Mutations in a minibinder against a putative Bacteroides transcriptional regulator

The target was a putative transcriptional regulator from Bacteroides.

Target sequence: MLTTTVHRHWYAVYVRHNTEFRVESWLREQGIEIYLPVQDVYREHAGKRIKVTKPVISGMLFVCLSRPELTIVEHAPNVHHFFSKRGTNAPLIIPDQQMADFRFMVDLSDTSILMVNEPIAPGTMVTVAKGSMQGIRGEMVKYESKYYIAVRLQELGCALVSVPVSYVRRG

Starting minibinder: MTEREELIAEMRKYIRLAEEVSERYGIDGGDYLSQIRILLERAERRRSRQFDSLADTFRRVKAFFARRVEEELQ

Co-folded model of the target and the binder:
């Protein structure tokens, strides 16, 4: 007896500004596998510094979908559309390894992640081997005269984080 | 018990285990333990259902620590 394996892919979805957490909740209730990248930032509130969790990319979240599930997401409240592959109307597929490296960067970074949608020349693959951000993996790149570790997300762009160069190793 | 509560319990249990292993064998796991404690704080504080992301990251940090232990004991 043969079992059918459903192929699932990661996609990026534009959502209405300031609805990211609401859309996340709605999609999870539908059984959709979703990733909303967030980081903690500090705000002043009534004279206190408080931690606030906010989206890394305003108006965007990621979903891991089979083909039938694309329709569910397309019709979800507050969802605009999928990010398209360059030159097409087809949704851009993000490789699993890129998503995994991005998640680790977001979860392990203790500094703000810079999202860049302009071209960045390829760099050598490195891993943070020392310090509070060890385990982050990406390309060592130069952007605006500074060195960063970059995770590529296909045509969507690059996520950059600053780490001391002495903390990284090739590979 | 919810998936979030299970993850939190697993993180707490693993921190205790990692502390015991590090002390017993003289292994410096300080950076990995700090990372796990940060993930635990996030799991306890955040109300969003992002435990799948934290669970994957926790698994990765555990693998790094386990590899470090293997290297130190060889």

All structures and effects on binding described here were computed, and none was measured experimentally.

The first design changed the binder from D to E at position 56, and predicted binding stayed about the same. D56 had formed a salt bridge with target R103, whereas E56 found no stable partner, suggesting that the bridge was dispensable. The starting sequence remained the working design.

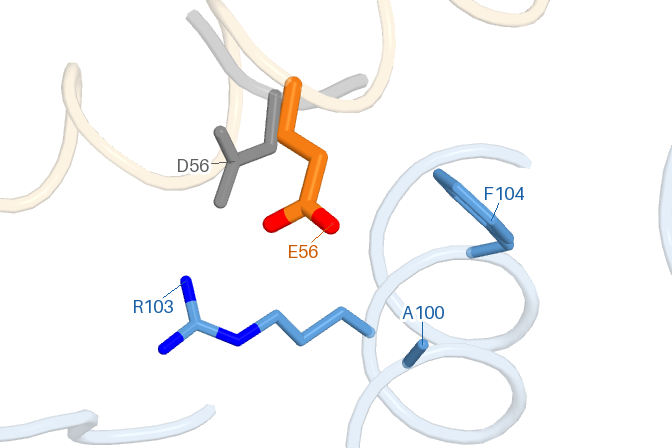
D to E at position 56 near target R103, with the old side chain gray, the new one orange and target residues blue. These views use one predicted model apiece and draw its polar contacts as dashes; some don't hold up in repeat predictions, and the text doesn't count them.

Combining D to Y at position 52 with S to D at position 53 weakened predicted binding. Y52 touched target R28 without the former salt bridge, and position 53 lost its hydrogen bond to target D107. Either loss could have mattered, and neither mutation was kept.

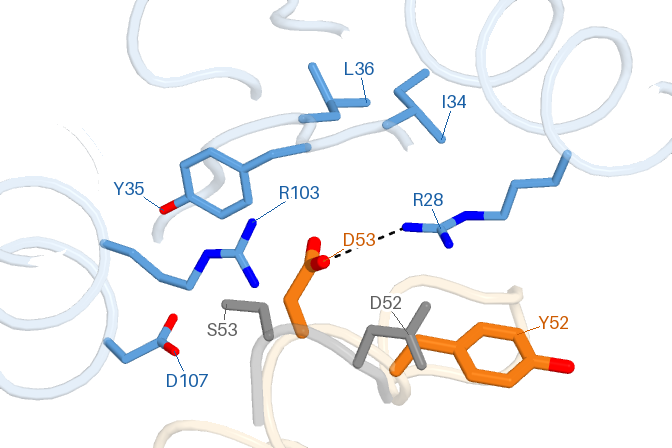
D to Y at position 52 and S to D at position 53, near target R28, Y35 and D107.

For Q to E at position 35, the predicted effect was strongly negative. Q35 had rested against target L108 and hydrogen-bonded to the backbone of S132 and Q134. With glutamate the binder could not be placed reliably, perhaps because a carboxylate cannot donate hydrogen bonds as an amide does. Q35 was retained.

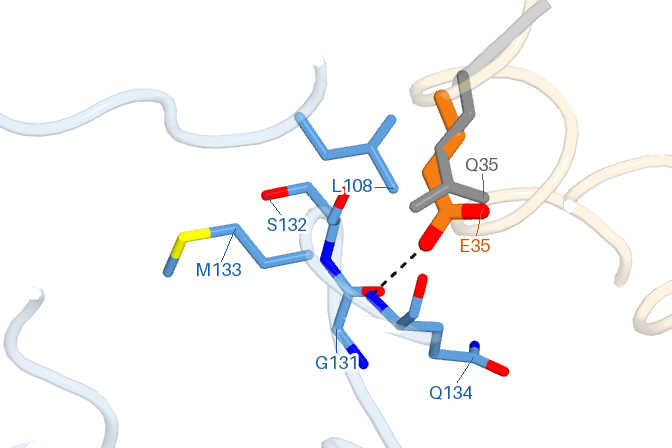
Q to E at position 35, near target L108, S132 and Q134.

A design with S to I at position 48 and Q to F at position 50 gave much weaker predicted binding and was dropped. S48 had only grazed target E24, while Q50 had lain against target V38. The new binding arrangement was too uncertain to suggest a cause.

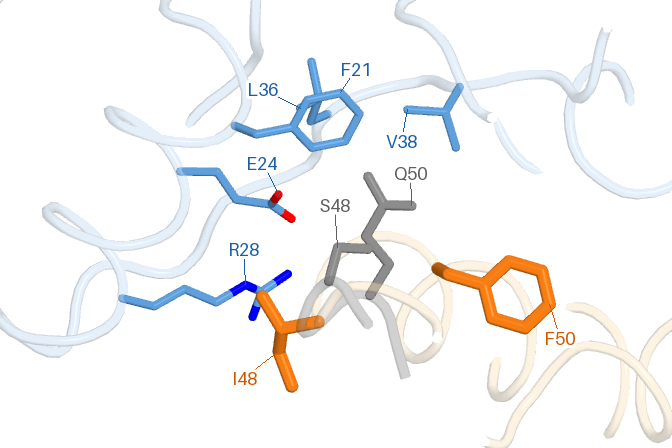
S to I at position 48 and Q to F at position 50, overlaid on the earlier pose near target E24 and V38.

With R to K at position 42, predicted binding was stronger. Arginine had hydrogen-bonded to the backbone of target D107; lysine also reached that of V106 and S109, suggesting that its compact ammonium group fitted well among the carbonyls. Binder L39 also gained contact with target D107 and L108, although some contacts elsewhere were lost. This became the working design.

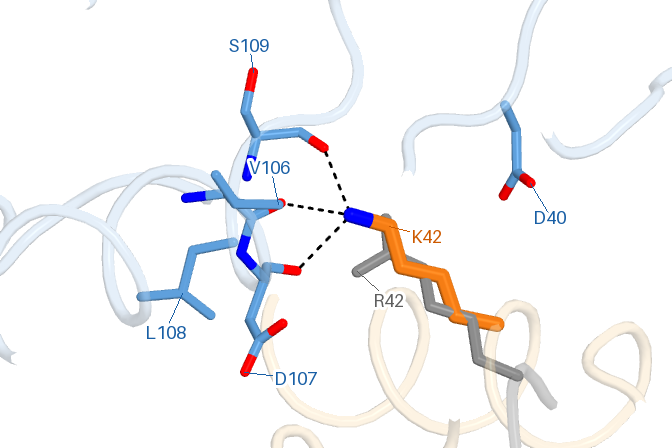
R to K at position 42, near target V106, D107 and S109.

Together, R to Y at position 46 and T to S at position 57 had a positive predicted effect. Y46 replaced a salt bridge to target D40 with a hydrogen bond and lay against V38, D40 and T53. S57 preserved the contact with target F104 and the hydrogen bond to D107, but no longer touched L108. Both mutations were carried forward, their separate contributions unresolved.

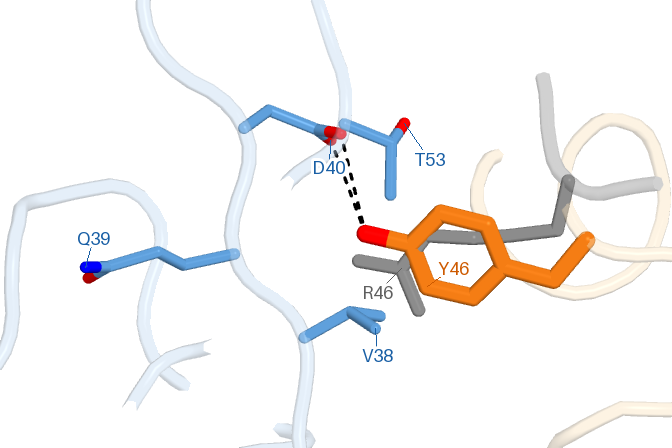
R to Y at position 46, near target V38, D40 and T53.

Pairing L to F at position 39 with R to E at position 49 made predicted binding weaker. F39 touched target D107 and L108, as leucine had. E49 gained a hydrogen bond to target S25 but lost contact with F21, and it placed a negative charge beside E24, previously a salt-bridge partner. Repulsion was plausible, though neither mutation was tested alone. Both were discarded.

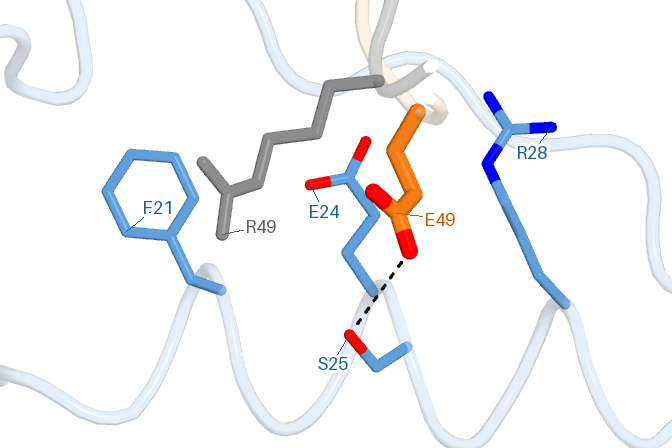
R to E at position 49, near target F21, E24 and S25.

The predicted effect of Q to N at position 35 was negative. Asparagine kept the hydrogen bond to the backbone of target S132 but lost the one to Q134, along with the L108 contact. The shorter amide apparently lacked the reach, and glutamine stayed.

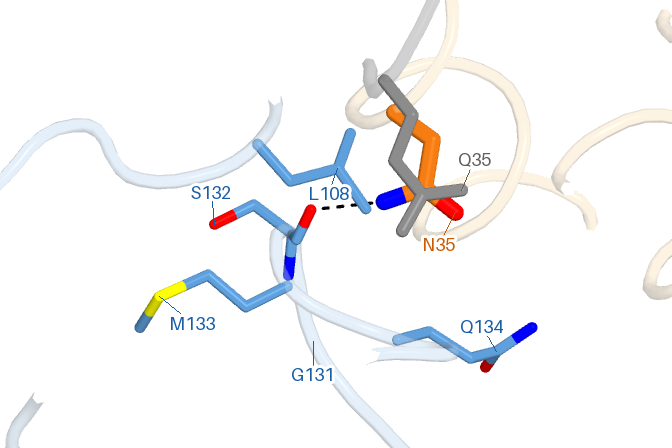
Q to N at position 35, near target L108, S132 and Q134.

After E to I at position 41 and Y to A at position 46, predicted binding was far weaker. Neither new side chain engaged the target consistently, so the salt bridge to target K51 disappeared along with all the tyrosine's contacts. This design could not separate the two effects and was set aside.

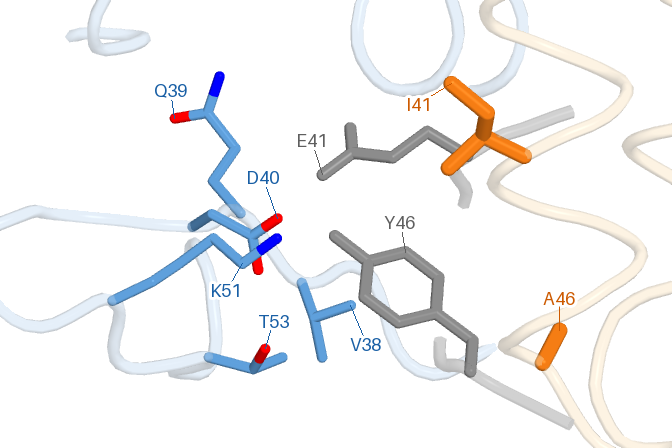
E to I at position 41 and Y to A at position 46, near target V38, D40, K51 and T53.

Changing Y to F at position 46 weakened predicted binding. The ring still met target V38 and T53, but its contact and hydrogen bond with D40 were gone. This pointed to a useful role for the hydroxyl, and Y46 was kept.

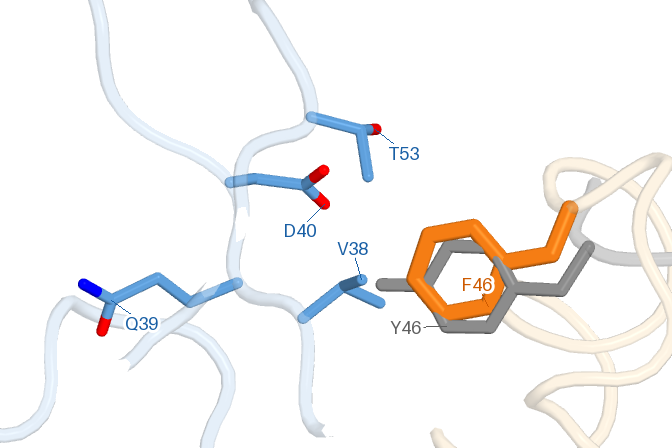
Y to F at position 46, near target V38, D40 and T53.

For F to M at position 64, the predicted effect was positive. Phenylalanine had touched target F104 and G135, whereas methionine settled against Q134. Binder Q35 gained packing and a further hydrogen bond with that residue, while binder Y32 lost its hydrogen bond to it. The flexible methionine may have allowed a closer fit around target Q134, and it joined the working design.

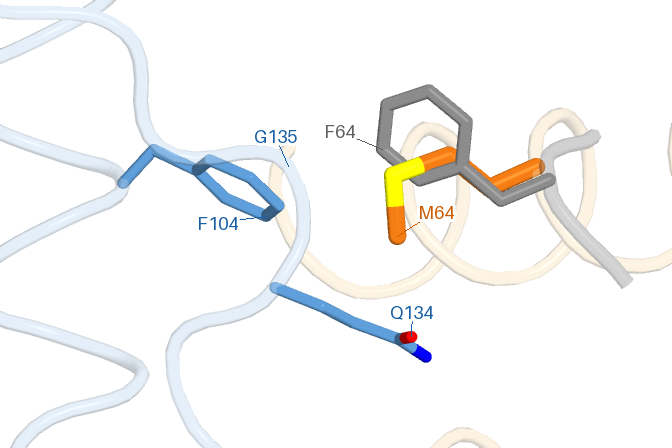
F to M at position 64, near target F104, Q134 and G135.

The mutation E to R at position 41 left predicted binding essentially unchanged and was not adopted. R41 had no persistent target contact, so the former salt bridge to target K51 appeared unnecessary, although a new contact between binder I38 and target D110 may have compensated.

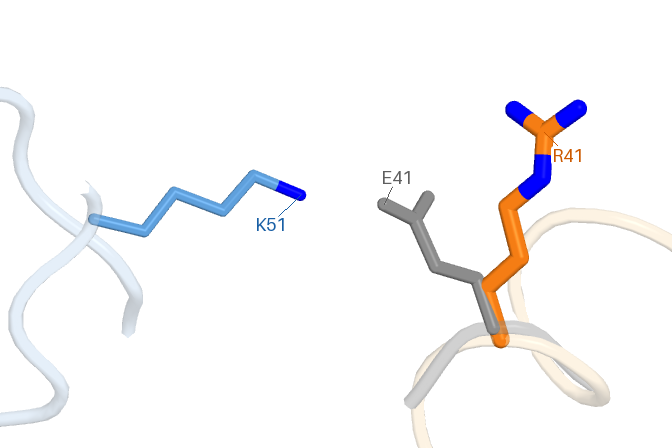
E to R at position 41, near target K51.

On its own, E to I at position 41 had a strongly negative predicted effect. The bridge to target K51 was lost, but that had been tolerated with arginine. Here binder Y46 also lost its hold on target D40, and binder Q35 lost a hydrogen bond to target Q134. A branched hydrophobic residue may have disturbed the helix's placement where long polar ones did not. E41 remained.

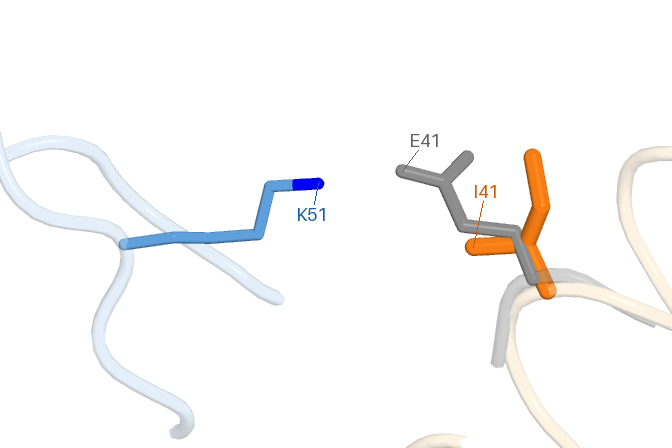
E to I at position 41, near target K51.

With R to M at position 60, predicted binding was much weaker. R60 had formed a salt bridge with target D101 while lying against F104. The methionine design yielded no dependable binding arrangement, possibly for want of that charge pair, and was dropped.

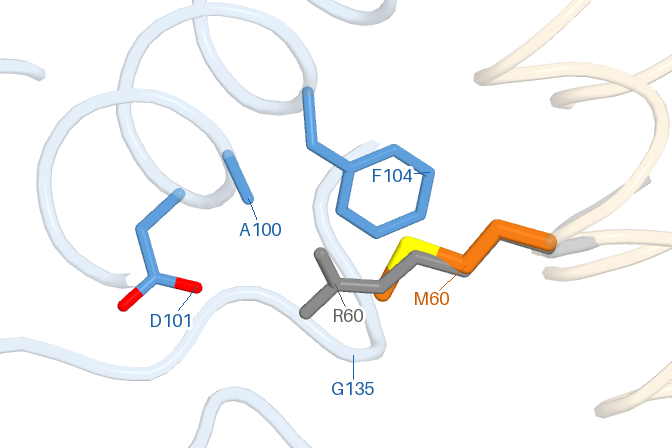
R to M at position 60, overlaid on the earlier pose near target D101 and F104.

Introducing Y to H at position 32 with R to K at position 49 had a negative predicted effect. H32 still touched target Q134, but binder Q35 lost some of its contacts there. K49 leaned on target R28 instead of F21. Either change could have been responsible, and neither was carried forward.

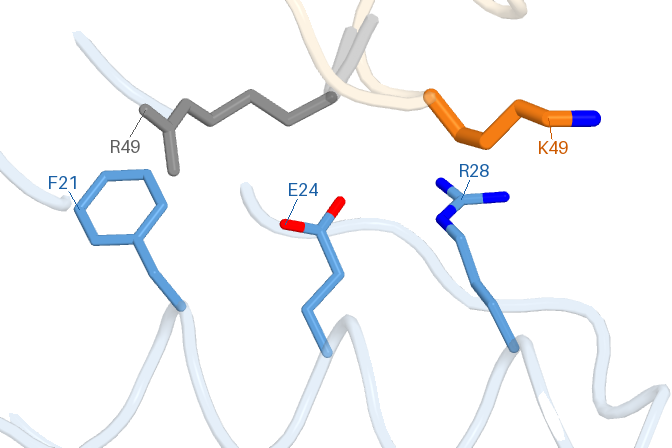
R to K at position 49, near target F21, E24 and R28.

The mutation R to Y at position 60 greatly weakened predicted binding. Tyrosine maintained contact with target F104 but could not form the salt bridge to D101, and binder Q35 and Y46 also lost hydrogen bonds. Together with the methionine result, this suggested that packing could not replace the positive charge. R60 stayed.

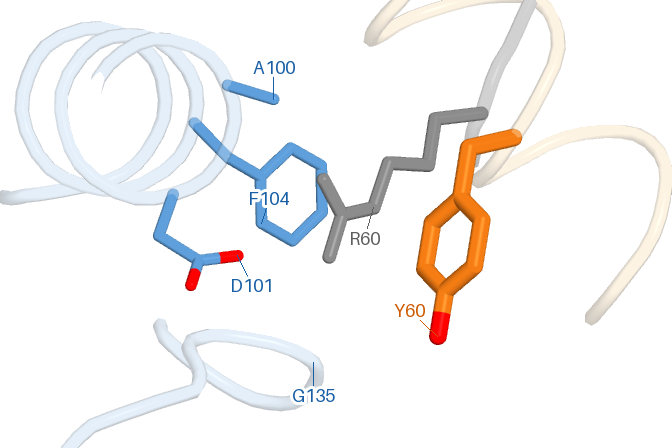
R to Y at position 60, near target D101 and F104.

For S to R at position 57, the predicted effect was strongly negative. The binder adopted a different pose, in which R57 lacked the hydrogen bond to target D107 and sat against A100, F104 and the like-charged R103. Arginine was probably too large for a site that had accepted threonine and serine, and it was not kept.

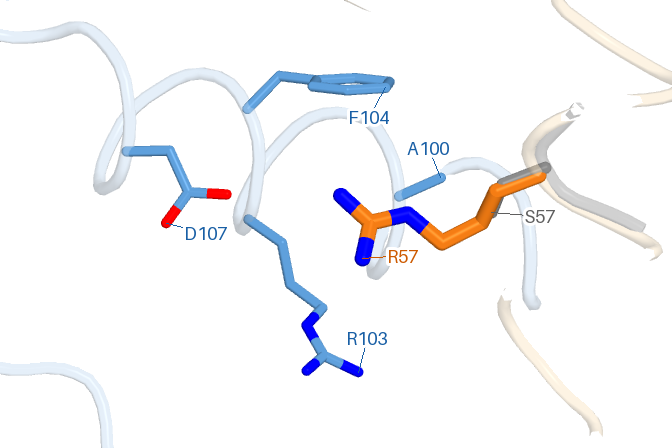
S to R at position 57 near target A100, R103, F104 and D107, with the old binder overlaid on the new pose.

The best design overall carried R to K at position 42, R to Y at position 46, T to S at position 57 and F to M at position 64. Its interface was modeled with confidence, and its predicted binding was much stronger than that of the starting minibinder.

Final sequence: MTEREELIAEMRKYIRLAEEVSERYGIDGGDYLSQIRILLEKAERYRSRQFDSLADSFRRVKAMFARRVEEELQ

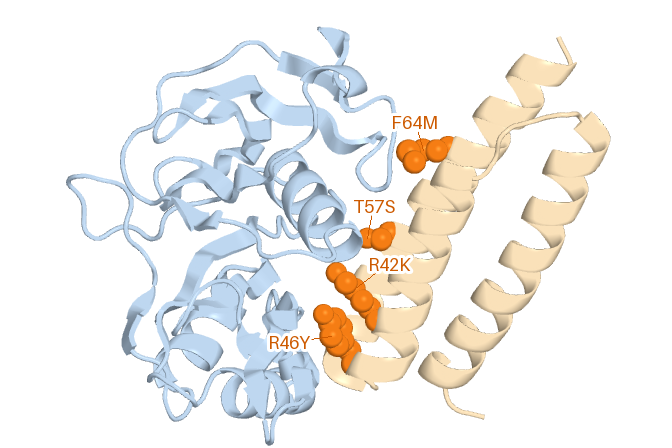
The final complex, with the target pale blue, the binder pale orange and side chains that differ from the start as orange spheres.

On the binder's second helix, the predictions favored glutamine at position 35, a neutral amide long enough to reach the backbone of target S132 and Q134. They also favored lysine at 42 against the backbone of target V106, D107 and S109, and tyrosine at 46, with its ring on target V38 and T53 and its hydroxyl available to D40. On the third helix, they favored a small hydroxyl residue at 57, and possibly 53, for target D107, arginine at 60 for target D101 and F104, and methionine at 64 beside target Q134. They disfavored an acidic or shorter side chain at binder position 35, isoleucine at 41, loss of the hydroxyl at 46, a bulky cation at 57 and uncharged replacements at 60. Replacing binder R49 also looked unfavorable, though that evidence came only from paired mutations.